Designing a minibinder for an archaeal cyclophilin-like protein

The target is a cyclophilin TM1367-like domain-containing protein from a Thermoprotei archaeon, and the binder has 63 residues.

Target sequence: MVESFISIAFYHKDEEIARGYLRRSIAPLTITKIIDNMPIQGRIFFLGNIAYVILDKTFPPENSVRELKEGDIFYWPLGKGFGIALKTHIFRYKVNLLGKITEGLERIAQLKKGSLITIVKTERLSENS

Starting design: MTEEERLYAFRLRLGDPASPENREQIAEVPEAQSLVERAKVADPKTAIELYERVLEIMASAPN

Predicted complex (target, then binder):
Amino acid sequence: MVESFISIAFYHKDEEIARGYLRRSIAPLTITKIIDNMPIQGRIFFLGNIAYVILDKTFPPENSVRELKEGDIFYWPLGKGFGIALKTHIFRYKVNLLGKITEGLERIAQLKKGSLITIVKTERLSENS
Amino acid sequence: MTEEERLYAFRLRLGDPASPENREQIAEVPEAQSLVERAKVADPKTAIELYERVLEIMASAPN
């Protein structure tokens, strides 16, 4: 079964700090491979209005945009990053738009550089929660 | 993450032959390309700082 929206959660020190979704229909190849590698664990970095965790894989352009809105989830090819826009941000080169943070964006923004984050697919869309 | 692992990750992202698109994009921005060339011959700590500066330049539109 192919899900249109895939729920994800962000953990810091075993505490859920944020939630969001990936919209498979807009970037199916990128999103499928990212999900297949969950849980993703990495240290968070900040650059201007962007937070990101470095991935060990690269993905070609897919649903590419230069302008991100607050809360957008994206893949950043140059930085090999699974990223979140903390505020509106315009990239020099296009990035793959993947989804949106729905809860906890401010908690992500308050993390210290280098904080260890775990990103997981959740069962939010099921009754089992 | 050790300095060596961080430096390898930067080289993989910014200068890796397997990622020609990144190298082509950086080459279009003279300041960024110059920093990459300096980073290649710098000690690991300095190289990481230069690569971080490259990411800063490349992440934002100049206007």

The binder's L14, N22, I26 and M58 gather around the target's L78, while R13 in its first helix lies against the target's I54, G79 and K80. From the second helix, Q25 and E28 hydrogen-bond to the target's Y93. The fourth helix and tail rest on the target's L47 and W76 and make backbone hydrogen bonds with its H89–R92 loop.

Every structure and binding outcome here comes from computation, and none has been measured. Each mutation is made in the binder and judged against the best design so far.

1. L7→E is predicted to be neutral. Neither leucine nor glutamate at this first-helix position keeps a steady contact with the target. Elsewhere, the binder's L12 picks up the target's I54 and its A59 leaves the target's L47, with no clear net effect.

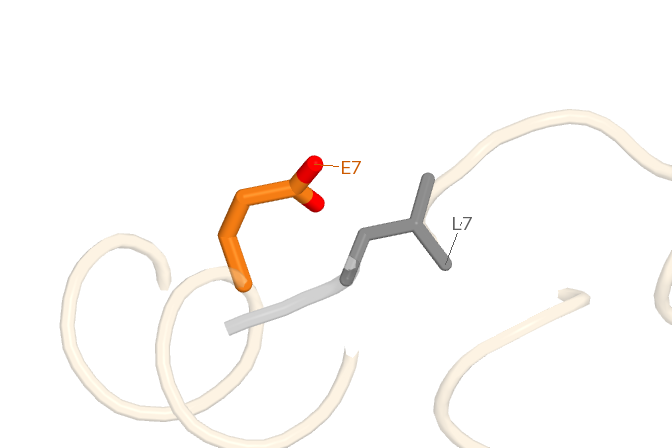
L7→E, with no target residue near enough to draw; close-ups show the old side chain in gray, the new in orange and target residues in blue. Here and below, any dashes link polar atoms that lie close in one sampled model; the description keeps to bonds found in a majority of the models.

2. With I57→W, the design is predicted to bind more weakly, and it can no longer be placed reliably on the target. I57, in the fourth helix, hydrogen-bonds to the target's R92 through its backbone. Tryptophan has the same backbone atoms, so its bulk may disturb the helix that presents them.

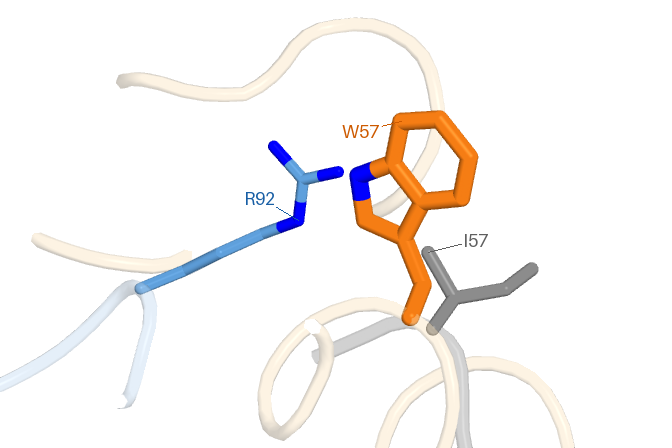
I57→W beside the target's R92.

3. I26→L is predicted to be deleterious, leaving the binding arrangement uncertain. This second-helix isoleucine rests against the target's L78. Leucine is similarly large and hydrophobic but branches one carbon farther out, which suggests that exact shape matters here.

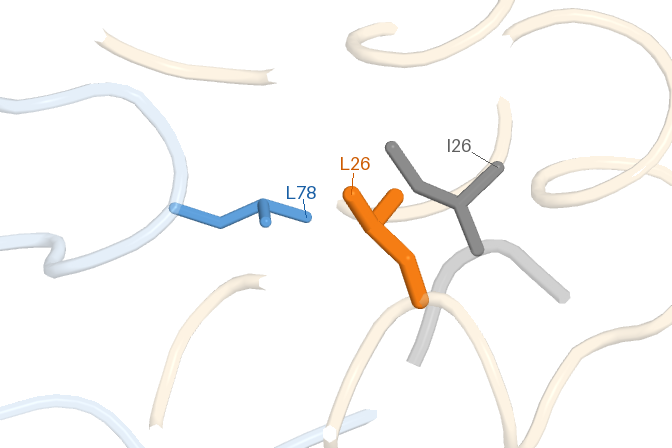
I26→L with the target's L78.

4. R13→Q is predicted to be tolerated, with little change in binding. Arginine lies along the target's I54, G79 and K80. The shorter glutamine keeps only the K80 contact but adds a hydrogen bond to the backbone of the target's L78, perhaps an even trade. The starting design remains the best so far.

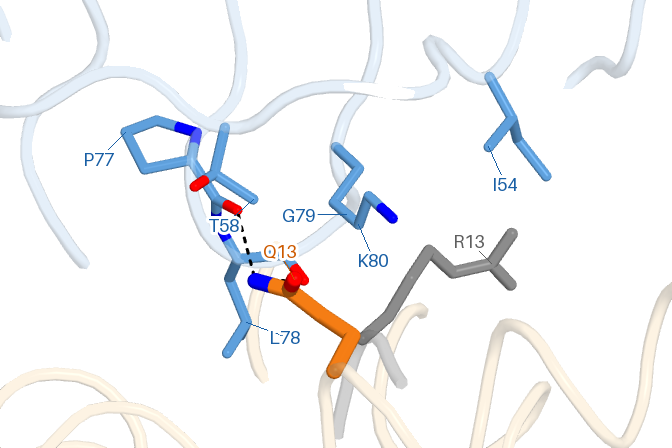
R13→Q among the target's I54, L78, G79 and K80.

5. The mutation E21→V is predicted to be neutral. This second-helix position has no lasting contact with the target as either glutamate or valine, so its charge probably contributes little. The binder's A59 again slips off the target's L47 without evident cost.

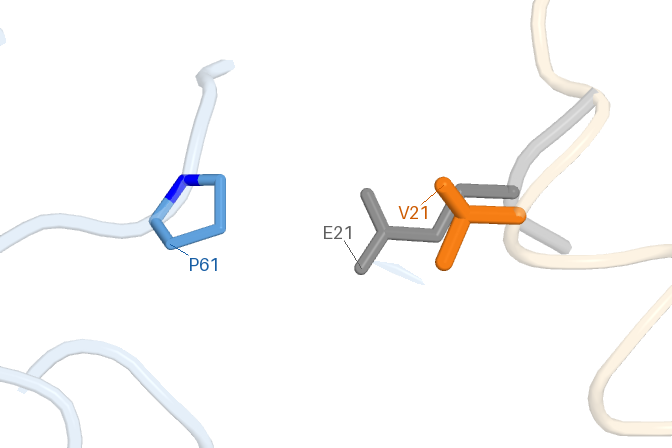
E21→V near the target's P61.

6. Making E28→V gives a design predicted to bind more weakly. The glutamate, in the second helix, hydrogen-bonds to the target's Y93, and valine's side chain cannot do so. That loss is a plausible cause, though the mutant's placement is too uncertain to confirm it.

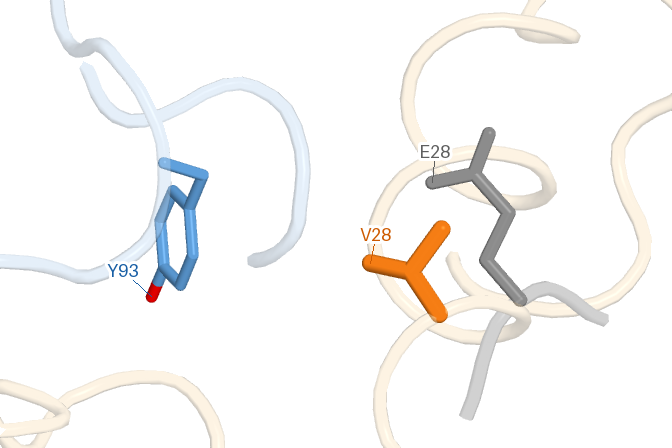
E28→V next to the target's Y93.

7. With P17→S, the design is predicted to bind much more tightly. Neither residue holds a contact from this loop between the first two helices. Elsewhere, the binder's M1 now meets the target's R43 and F45, and its R6 approaches the target's K113, a pairing of like charges that would normally repel. Replacing the rigid proline may let the helices settle differently, but the contacts do not establish the cause. This becomes the best design so far, and S17 is carried forward.

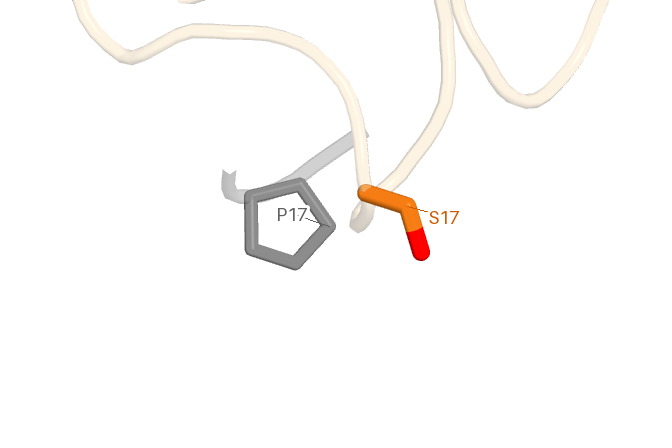
P17→S, with the old binder overlaid on the new pose and no target residue close enough to show.

8. S19→M is predicted to be damaging. Serine in this same loop makes no steady contact, whereas methionine reaches the target's T58. The added contact does not explain the decline; possibly the loop holds its shape better with a small polar residue.

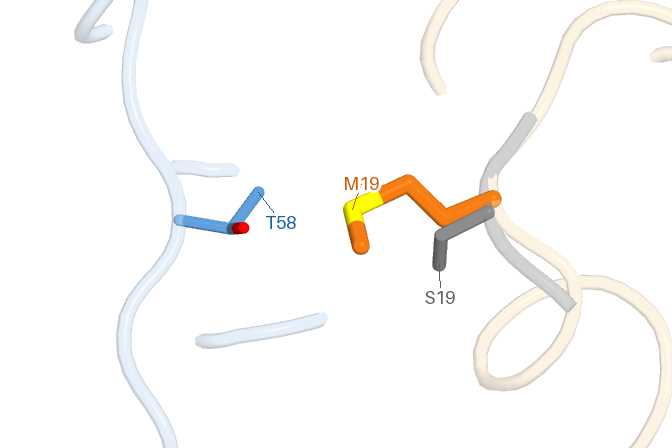
S19→M and the target's T58.

9. S60→F is predicted to leave binding about the same. Serine, at the start of the binder's tail, only grazes the target's H89–R92 loop. Phenylalanine settles against the target's L47, G48 and H89, so there appears to be room for a ring but no clear reward. Serine stays.

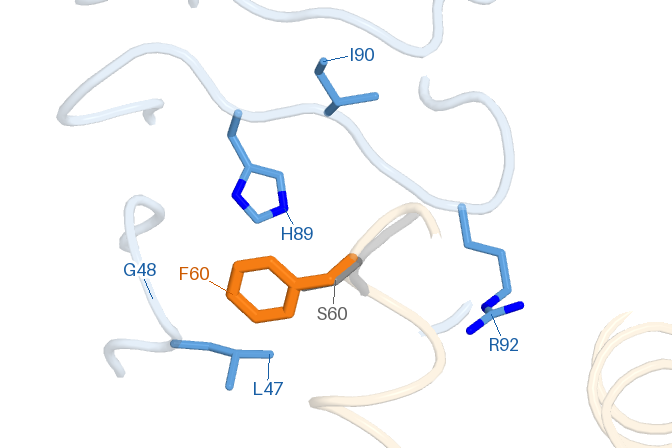
S60→F with the target's L47, G48, H89, I90 and R92.

10. M1→S is predicted to be neutral. The binder's first residue gives up its contacts with the target's R43 and F45, and serine makes none in their place. Those contacts are therefore unlikely to account for the gain in design 7. Methionine is retained.

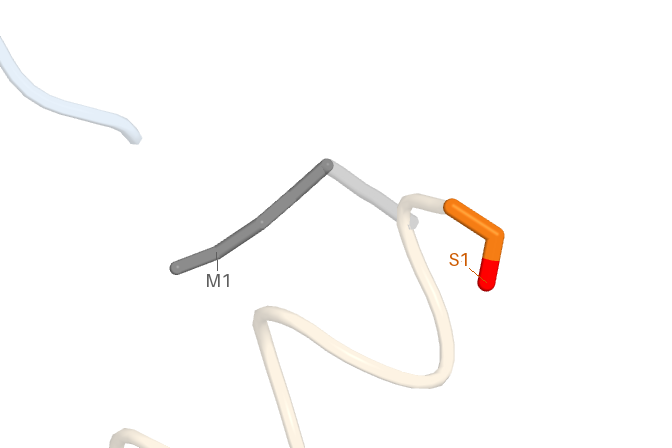
M1→S, with the old binder superimposed on the new pose and no target residue in drawing range.

11. For Q25→L, the prediction is much weaker binding, with no dependable model of the complex. This second-helix glutamine lies against the target's Y93. Leucine might seem a good partner for an aromatic ring, but the site apparently prefers glutamine's unbranched stem or polar tip.

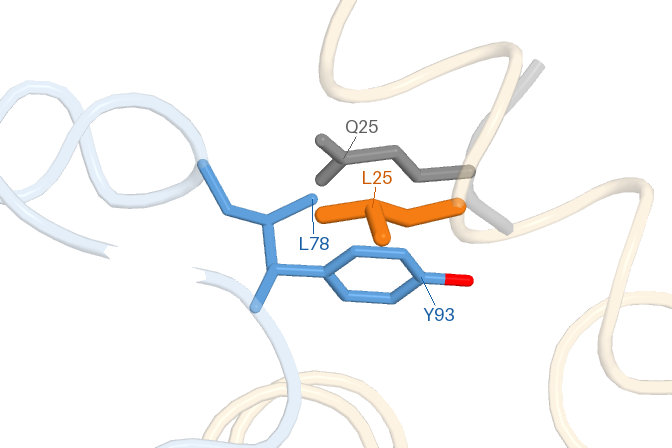
Q25→L, laid onto the earlier design's pose, with the target's L78 and Y93.

12. A61→L is predicted to be severely damaging, and the binder loses any well-defined placement. This tail alanine touches the target's I90, and the two share a hydrogen bond between their backbones. At such close range, leucine's projecting side chain may not fit.

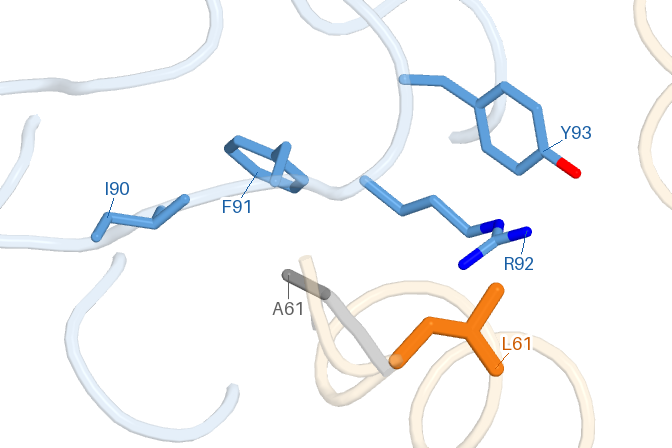
A61→L beside the target's I90, F91, R92 and Y93.

13. With L55→A, the design is predicted to bind far more weakly. Leucine in the fourth helix presses on the target's W76, while alanine only brushes the target's W76 and L47. The binder's I26 also loses the target's L78. Shrinking the side chain probably leaves a hydrophobic gap and loosens the neighbouring packing.

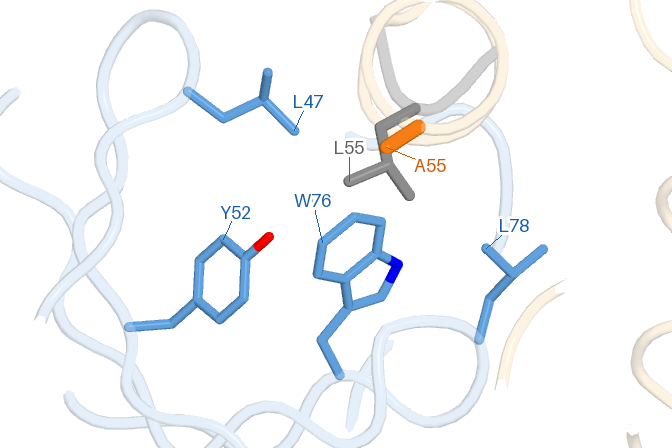
L55→A with the target's L47, Y52, W76 and L78.

14. N22→Q is predicted to be strongly deleterious. In the best design so far, this second-helix asparagine touches the target's L78 and hydrogen-bonds to its backbone. Glutamine keeps both interactions and adds a bond to the backbone of the target's P77, but the binder's R13 loses the target's G79. The extra methylene may push the surfaces out of register, outweighing the new bond.

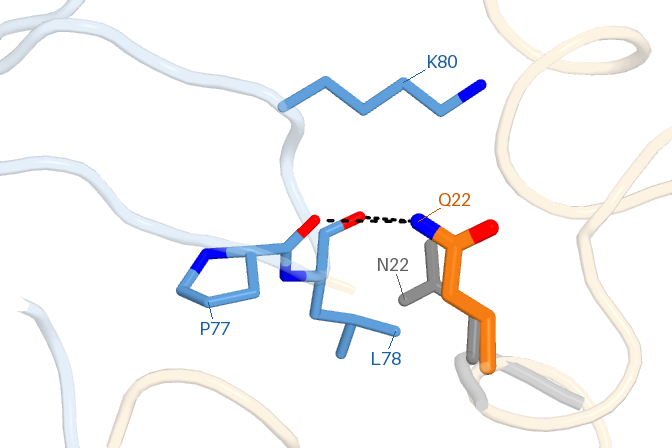
N22→Q near the target's P77, L78 and K80.

15. The R13→Y design is predicted to bind much more weakly, and its position on the target becomes unclear. In the best design so far, arginine hydrogen-bonds to the target's Y52 as well as lying along I54, G79 and K80. Since uncharged glutamine is tolerated in the starting design, the rigid ring is a likelier problem than the missing charge.

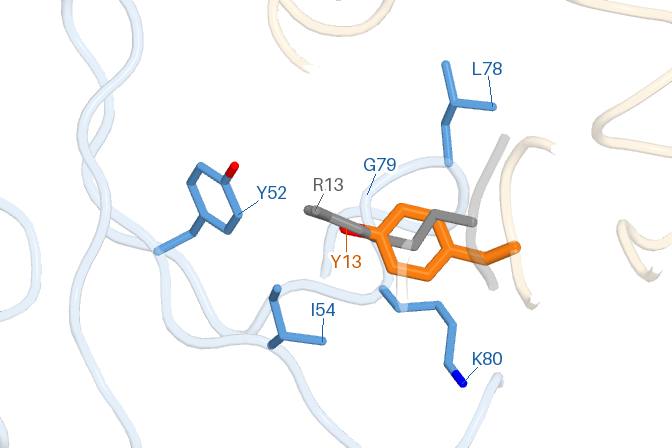
R13→Y among the target's Y52, I54, L78, G79 and K80.

16. A61→P is predicted to be beneficial. Proline keeps the contact with the target's I90, although alanine's backbone hydrogen bond to that residue disappears. Unlike leucine, proline is compact and restricts the backbone, so it may hold the tail in a shape suited to binding. This is now the best design so far, carrying both S17 and P61.

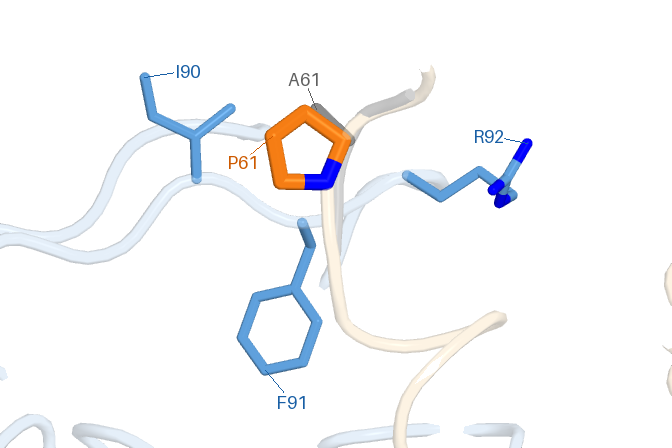
A61→P with the target's I90, F91 and R92.

17. L14→S is predicted to be highly damaging. The first-helix leucine sits against the target's L78, and serine makes no lasting contact. The binder's R13 also loses the target's Y52 and I54, while its N22 moves its hydrogen bond from the backbone of the target's L78 to that of P77. The leucine seems to keep its neighbours in position.

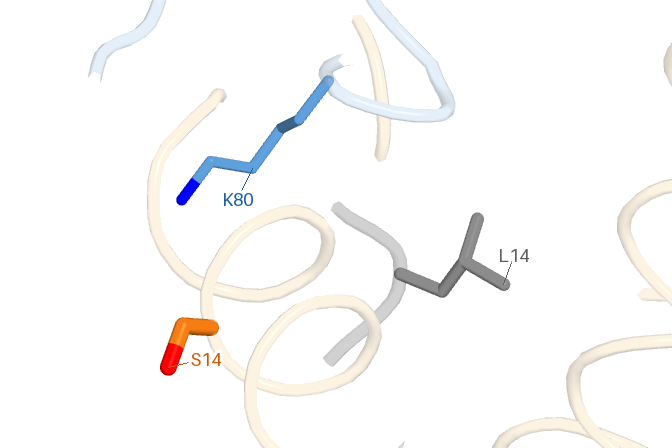
L14→S near the target's K80, with the old binder overlaid on the new pose.

18. L14→K is likewise predicted to bind far more weakly. Lysine, though long, also fails to hold the target's L78. The first helix changes partners: the binder's E4 meets the target's R43, and its Y8 touches the target's F45 and hydrogen-bonds to Y52, while the binder's M1 and R6 lose their contacts. Together with serine, this suggests that position 14 needs a hydrophobic side chain.

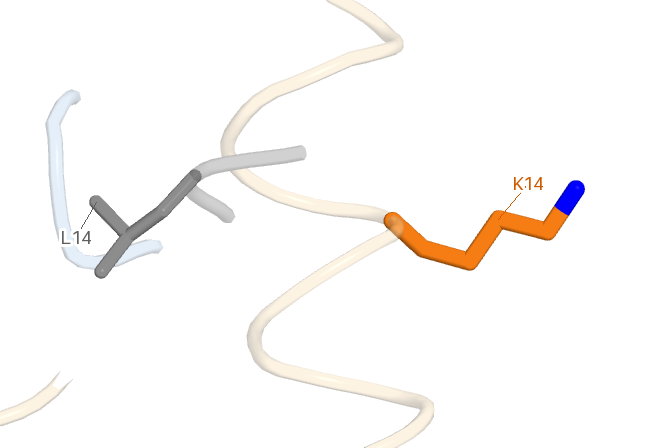
L14→K, with the old binder superimposed on the new pose and no target residue near enough to appear.

The best design overall is design 16, which combines P17→S + A61→P. It is predicted to bind much more tightly than the starting design, and its interface is modelled with confidence.

Final design: MTEEERLYAFRLRLGDSASPENREQIAEVPEAQSLVERAKVADPKTAIELYERVLEIMASPPN

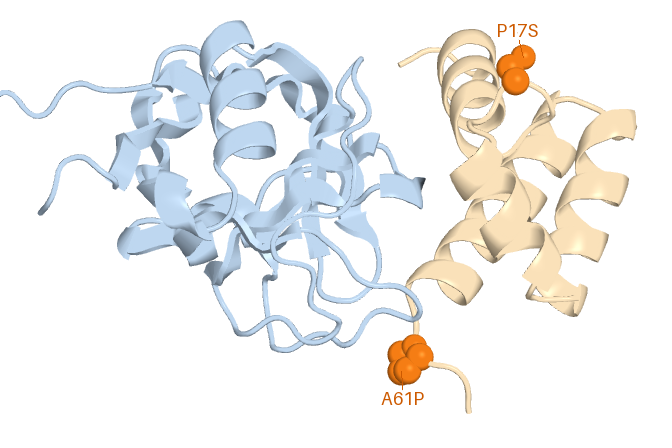
The final complex, with the target in pale blue, the binder in pale orange and the side chains changed from the start as orange spheres.

The predictions favor a closely fitted hydrophobic patch over the target's L78 and W76, supplied by the binder's L14, I26 and L55. The binder's M58 and A59 also sit there but are untested. Around this patch, they favor a short amide at binder position 22 for the backbone of the target's L78, glutamine at 25 and glutamate at 28 for the target's Y93, and a flexible polar side chain at 13 beside the target's K80. In the binder's loops, they prefer serine at 17 and 19, and compact proline at 61 against the target's I90. Binder positions 1, 7, 21 and 60 accept the substitutions tried.

The changes to avoid, according to these predictions, are bulky rings at binder positions 13 and 57, leucine at 61, polar residues at 14, a small side chain at 55, and the hydrophobic replacements tried at 19, 25 and 28. Even conservative swaps at 22 and 26 are disfavored, so this target appears to reward precise fit more than added contacts.